The target is a CbrC family protein. Its binding site is a largely hydrophobic surface where helices, strands and loops meet, with several polar and charged side chains mixed in.

Target sequence: MPHQLALNCPQCGAQARFDFVVSRPIARKVDGPFFADHPLLDYRQEQDSCGHYRHYALYFPGLHGDPTHSLGPLPEGYLASHWQCSPYWYRDHGLDLGSLACEHCRYSARHTLNWPSEAYFSVVYKGQMLWAFNRESAQALHDYLESAQRDPGGYPWRSFLLHIPGAFKHRKARQPLTRLLKRLLMPG

The starting design, a helical minibinder of 65 residues: GLSFEEALEKLVEKVMEYSYGQSMMLSMKEIMEAVDKYAKEIIGEDNEDFEEAIKQALEIVKEMM

Predicted complex (target, then binder):
Amino acid sequence: MPHQLALNCPQCGAQARFDFVVSRPIARKVDGPFFADHPLLDYRQEQDSCGHYRHYALYFPGLHGDPTHSLGPLPEGYLASHWQCSPYWYRDHGLDLGSLACEHCRYSARHTLNWPSEAYFSVVYKGQMLWAFNRESAQALHDYLESAQRDPGGYPWRSFLLHIPGAFKHRKARQPLTRLLKRLLMPG
Amino acid sequence: GLSFEEALEKLVEKVMEYSYGQSMMLSMKEIMEAVDKYAKEIIGEDNEDFEEAIKQALEIVKEMM
Repeated sequence: MPHQLALNCPQCGAQARFDFVVSRPIARKVDGPFFADHPLLDYRQEQDSCGHYRHYALYFPGLHGDPTHSLGPLPEGYLASHWQCSPYWYRDHGLDLGSLACEHCRYSARHTLNWPSEAYFSVVYKGQMLWAFNRESAQALHDYLESAQRDPGGYPWRSFLLHIPGAFKHRKARQPLTRLLKRLLMPG
Repeated sequence: GLSFEEALEKLVEKVMEYSYGQSMMLSMKEIMEAVDKYAKEIIGEDNEDFEEAIKQALEIVKEMM
């Protein structure tokens, strides 16, 4: 799953961008007050199954941009780059938390993800929802379904295209689905 | 009945369909649980091929992740 998703804006219904939060553990108790008072980090405590407290600092790249440009000096042992998004992880241990920023009406807020129901690139075919993560994956999906060869290709969309249910790959679904996807992919 | 290959294909297809419906956010543990569930439905626990079908389905699904 990519770190950025295309959602429906709750204010205007236009395309909005969702960015997952980046969470990092805080190892030393003495650093807690620094992170709790930091204007760009959210400080969080959780109790694990053993009753030990775990401490985390959360960064919202969708609200504050690149952490190496926005985070100032940090306590010893921490780098601003620790809050950069990993290409391999899109959420931190079941957190569906992030930020939403509308490309049209400029609405911006923290957001708890409701996926895939919020997907901007989605169509309904015979009562079933076909969705994509973002414009790039929606384009890849369109090209895949339109193609006679149905080659899923390689990274980054191979895994996504291999997950598409057979009902959407049926010969009779080809033209209705590619037409619907093309309309969503049109500019503006 | 279904041949082993047909049952395996149906099992993998069902797991992938379920994963897509769950936003493709399933952990490996949840994938294993889904494979077990659908193997019970498609093949049955009493079938001598049951455990081999689960093993091969997991290998195939891991490659698609």

All structures and outcomes here are computed predictions, and none has been tested at the bench.

In the starting complex, the binder's first helix lies against target Trp131 and the stretch from Leu162 to Pro165. The loop that follows reaches toward target Trp115, Phe133 and Phe160, while the end of the third helix sits by target Ser159. Each mutant is built on and compared with the incumbent, meaning the best design so far.

## Mutant 1: S23D

Per the model, S23D probably impairs recognition of the target severely. Binder Ser23, in the loop after the first helix, rests against target Trp115, and with aspartate there the binder can no longer be placed reliably. A larger, charged side chain is likely a poor fit beside the indole ring. The starting design remains the incumbent.

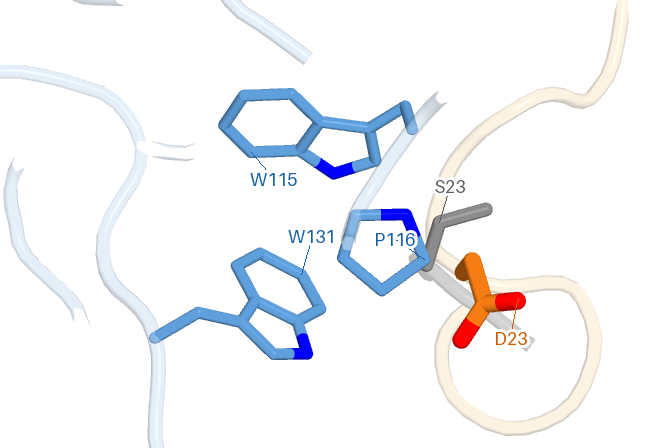
S23D with the old side chain in gray, the new one in orange, and target Trp115, Pro116 and Trp131 in blue. In every panel, a dashed line is a polar contact in that particular model; only those that persist from model to model count as bonds in the text.

## Mutant 2: E17L

E17L makes predicted binding much weaker. Binder Glu17, on the first helix, leans on target Pro165. Leucine might seem a natural partner for a proline ring, yet the mutant yields no trustworthy complex. That suggests glutamate supplies something beyond nonpolar contact, or that a branched side chain fits badly.

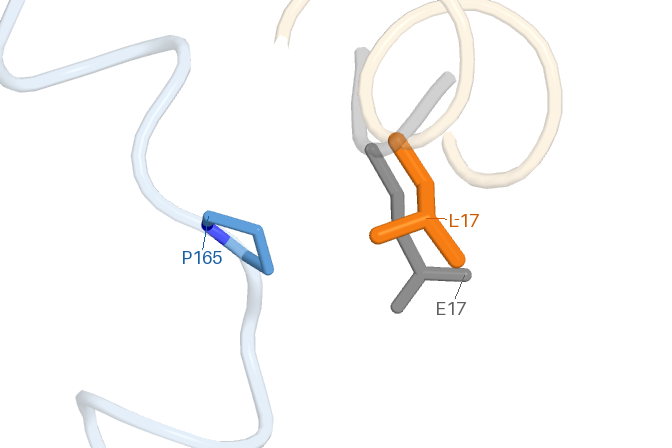
E17L beside target Pro165.

## Mutant 3: E17K

The E17K mutant is expected to bind the target far less avidly than the incumbent. Lysine has a methylene chain that could, in principle, lie against target Pro165 as glutamate's does, but the binding geometry becomes uncertain. Charge reversal is the obvious suspect, although the proline contact does not explain a charge preference.

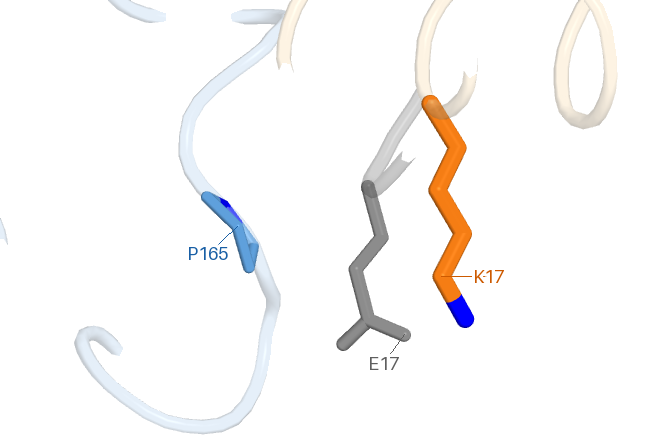
E17K next to target Pro165.

## Mutant 4: E17Q

The E17Q variant is predicted to leave this binder less able to bind the target. Glutamine keeps nearly the shape that meets target Pro165 and drops the charge. Even so, the model cannot settle on a complex, which points to a role for the carboxylate itself.

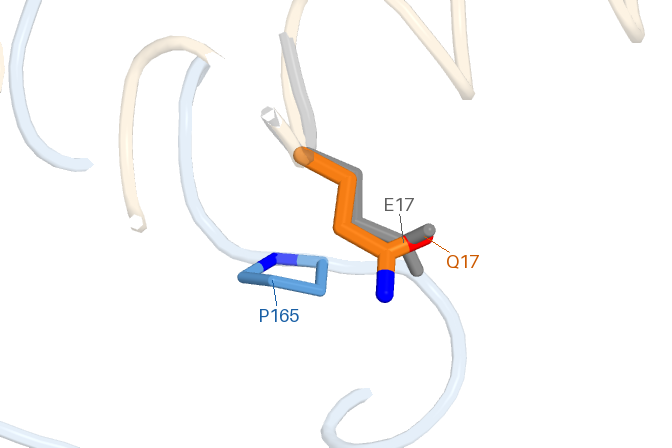
E17Q shown with target Pro165.

## Mutant 5: M16Q

According to the model, M16Q probably impairs recognition of the target. Binder Met16, on the first helix, nestles against target Leu162 and His163, whereas the glutamine mutant has no dependable placement. The two side chains are similar in length, so the likely cost is putting a polar amide against a surface that prefers nonpolar contact.

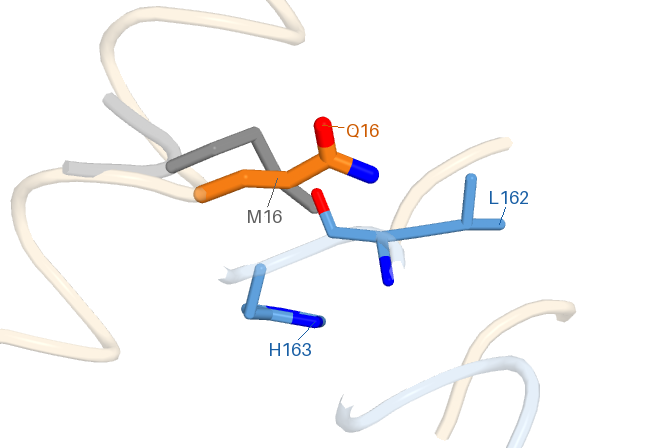
M16Q with target Leu162 and His163.

## Mutant 6: M24N

M24N makes computed binding far weaker. Met24, in the binder's loop, sits among the rings of target Trp131, Phe133, Phe160 and His163, a setting well suited to a flexible thioether. Asparagine gives no convincing complex. Being shorter and polar, it presumably leaves space unfilled and is costly to strip of water.

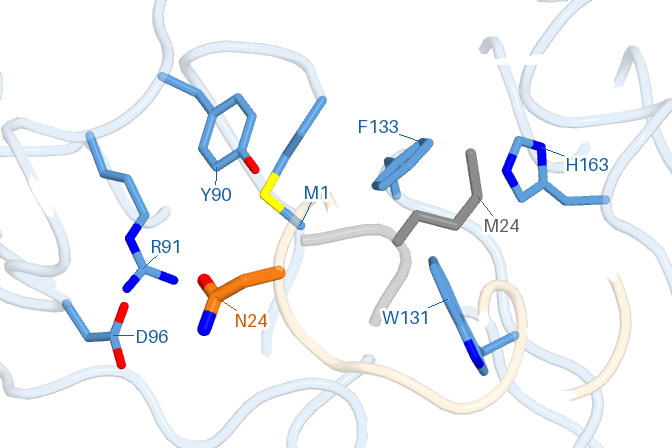
The M24N variant laid onto the incumbent's pose, with target residues including Trp131, Phe133 and His163.

## Mutant 7: Y20R

The Y20R mutant should, by prediction, bind far less avidly than the incumbent. Binder Tyr20, on the first helix, hydrogen bonds to the backbone of target Trp131 and fits against Trp131, His163, Ile164 and Pro165. With arginine, the binder's position is unresolved. Arginine can donate hydrogen bonds, but it probably cannot replace the ring's fit, and it brings charge into a mostly nonpolar spot.

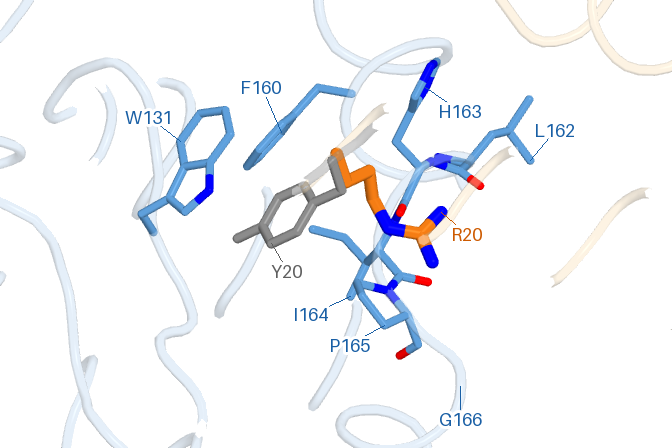
The Y20R variant overlaid on the incumbent's pose, near target Trp131, His163, Ile164 and Pro165.

## Mutant 8: S23V

The S23V variant is expected to leave the binder much less able to bind. Serine's contact with target Trp115 gives way to a complex too uncertain to interpret. Since nonpolar valine and charged aspartate both do badly, bulk or loop conformation seems a likelier problem than polarity.

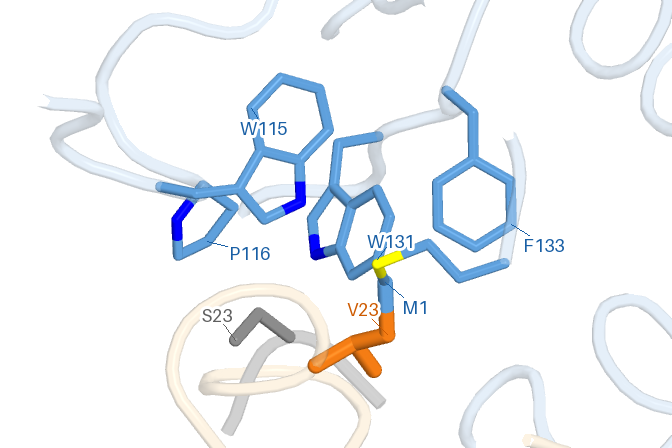
S23V with target Met1, Trp115, Pro116, Trp131 and Phe133.

## Mutant 9: E17M

Per the model, E17M probably impairs recognition. Methionine could plausibly cover target Pro165 as glutamate does, but no reliable arrangement emerges. Like glutamine, it costs less than leucine or lysine, perhaps because a neutral, unbranched chain is a closer stand-in for glutamate. The starting design is still the incumbent.

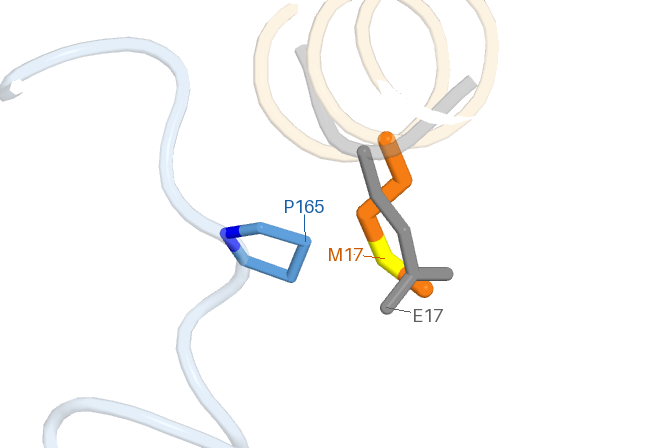
E17M alongside target Pro165.

## Mutant 10: M16F

M16F makes predicted binding stronger. Binder Phe16 meets the same target residues as methionine, Leu162 and His163, so the gain probably comes from a broader, more rigid face against them. This agrees with the poor showing of polar glutamine here. M16F is carried forward in the new incumbent.

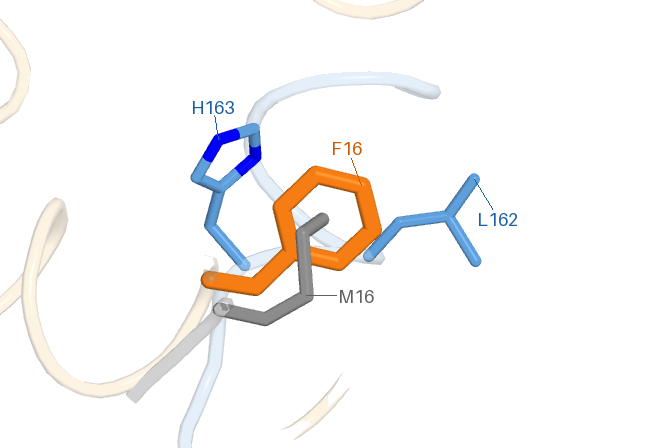
M16F with target Leu162 and His163.

## Mutant 11: Y20F

The Y20F mutant is expected to bind far less avidly than the incumbent. The substitution removes only the hydroxyl through which binder Tyr20 bonds to the backbone of target Trp131, yet the model loses confidence in the complex. Taken with Y20R, this suggests that the site needs both the ring and its precisely placed hydroxyl.

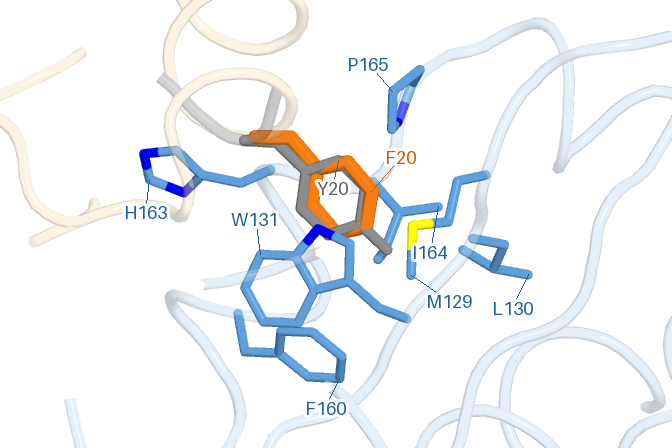
Y20F among target residues including Trp131, His163, Ile164 and Pro165.

## Mutant 12: V61L

The V61L variant is predicted to leave the binder less able to bind. Position 61 is on the binder's third helix, and neither valine nor leucine makes lasting contact with the target. The contacts therefore do not explain the loss, though the larger side chain might disturb the binder's own packing.

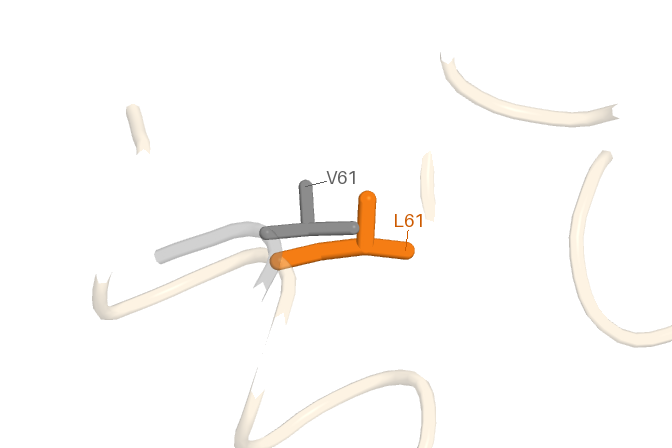
V61L, with no target residue close enough to be drawn.

## Mutant 13: M64E

Per the model, M64E probably enhances recognition greatly. Binder Met64, at the end of the third helix, touches target Leu162 and hydrogen bonds through its own backbone to target Ser159. Glutamate keeps the Leu162 contact, bonds to Ser159 through its side chain and adds a salt bridge with target Arg158. Its methylenes appear to do the nonpolar job while its carboxylate satisfies the polar neighbors. M64E joins M16F in the incumbent.

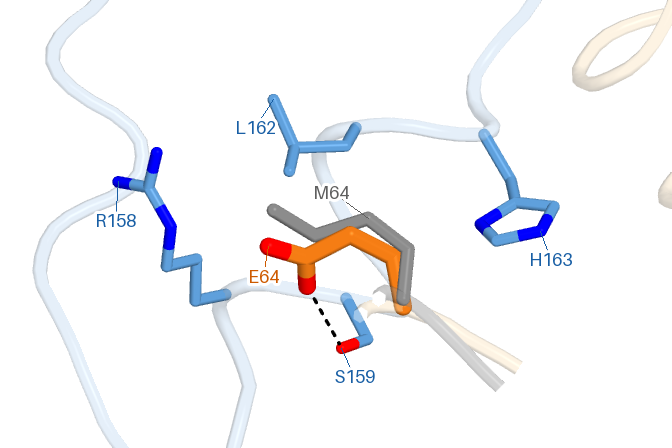
M64E with target Arg158, Ser159, Leu162 and His163.

## Mutant 14: E64D

E64D makes modelled binding weaker. Aspartate retains the charge but loses the salt bridge with target Arg158 and the contact with Leu162, leaving a hydrogen bond from the binder's backbone to target Ser159. One methylene shorter, it apparently lacks the reach. Glu64 stays.

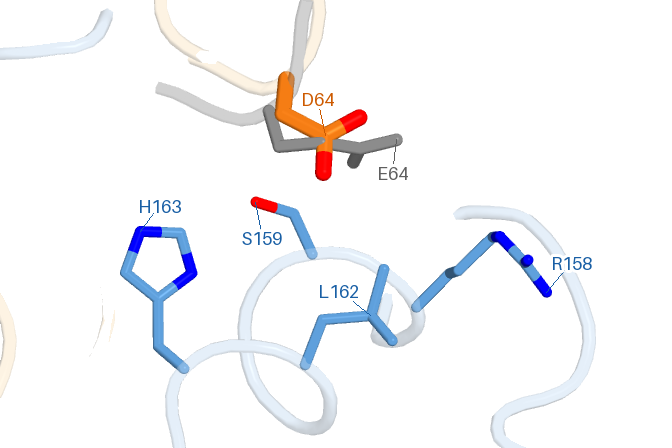
E64D near target Arg158, Ser159, Leu162 and His163.

## Mutant 15: L26H

The L26H mutant is predicted to bind much less avidly than the incumbent. Leu26, in the binder's loop, only grazes target His93, and histidine does the same, so the contacts do not account for the drop. One possibility is that leucine helps hold the loop in shape for binder Met24 and Met25.

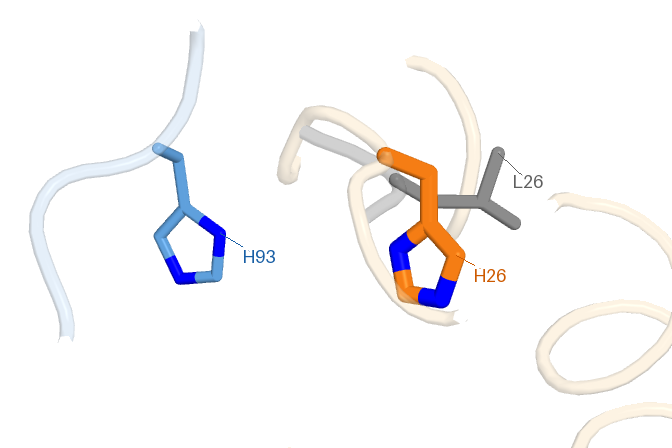
L26H beside target His93.

## Mutant 16: M65Y

The M65Y variant is expected to leave the binder less able to bind. In the incumbent, the binder's terminal Met65 hydrogen bonds through its backbone to target Arg91. Tyrosine loses that bond and merely brushes target His163. The bulky ring may shift the chain end without finding a useful place of its own.

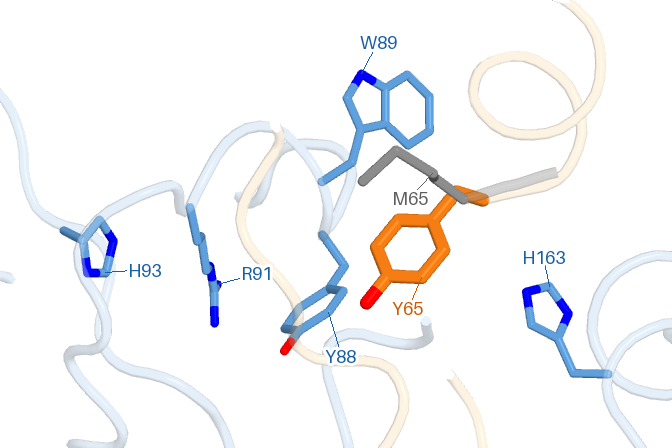
M65Y with target Tyr88, Trp89, Arg91, His93 and His163.

## Mutant 17: F16M

According to the model, the reversion F16M probably impairs recognition sharply. Methionine still lies against target Leu162 and His163, but binder Glu64 loses its hydrogen bond to target Ser159. Binder positions 16 and 64 both touch Leu162, so the ring may help seat this whole part of the interface. Phe16 is kept.

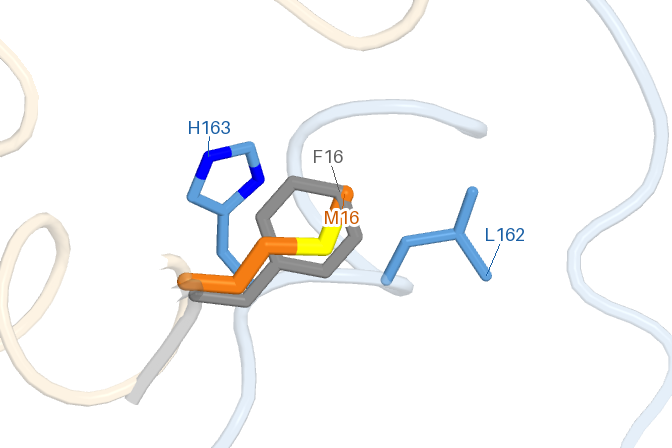
F16M with target Leu162 and His163.

## Mutant 18: S23G

S23G makes predicted binding stronger. Where serine rests against target Trp115, glycine forms a backbone hydrogen bond to it. The backbone of binder Tyr20 also gains a bond to target Trp131, while binder Glu17 loses one to the backbone of target Gly166. Removing the side chain probably lets the loop approach more closely or bend more easily, which fits the losses with aspartate and valine. S23G is carried forward.

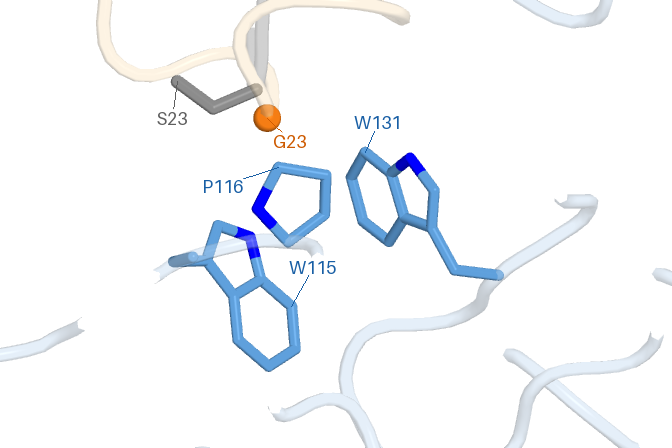
S23G with target Trp115, Pro116 and Trp131.

## What this target wants

The best design overall combines M16F, S23G and M64E. It has a confidently modelled interface and is predicted to bind far better than the starting design.

Its sequence: GLSFEEALEKLVEKVFEYSYGQGMMLSMKEIMEAVDKYAKEIIGEDNEDFEEAIKQALEIVKEEM

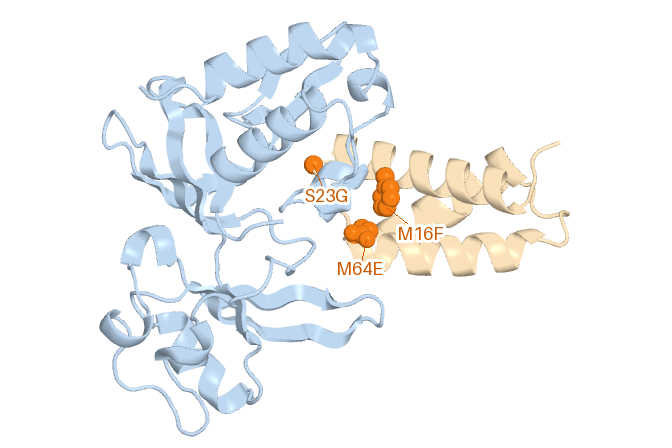
The whole final complex, with the target in pale blue, the binder in pale orange and the side chains that differ from the start as orange spheres.

The predictions favor a hydrophobic center built from three binder residues: Phe16 against target Leu162 and His163, Tyr20 with its hydroxyl bonded to the backbone of target Trp131, and Met24 among the target's aromatic rings. Binder Met25 extends this surface to target Met1, Asp96, Leu113 and Trp115, although no mutant tests it.

Around that center, they favor glycine at binder position 23, for backbone bonding to target Trp115, and glutamate at positions 17 and 64. Glu17 outperforms every replacement tried beside target Pro165, and Glu64 has both the charge and the length to pair with target Arg158.

On the binder, the predictions argue against polar amides at 16 and 24, larger side chains at 23, a shorter acid at 64, and giving up either the ring or the hydroxyl at 20. They also favor keeping Leu26, Val61 and Met65, where the substitutions tried are costly even though these residues have little or no contact with the target.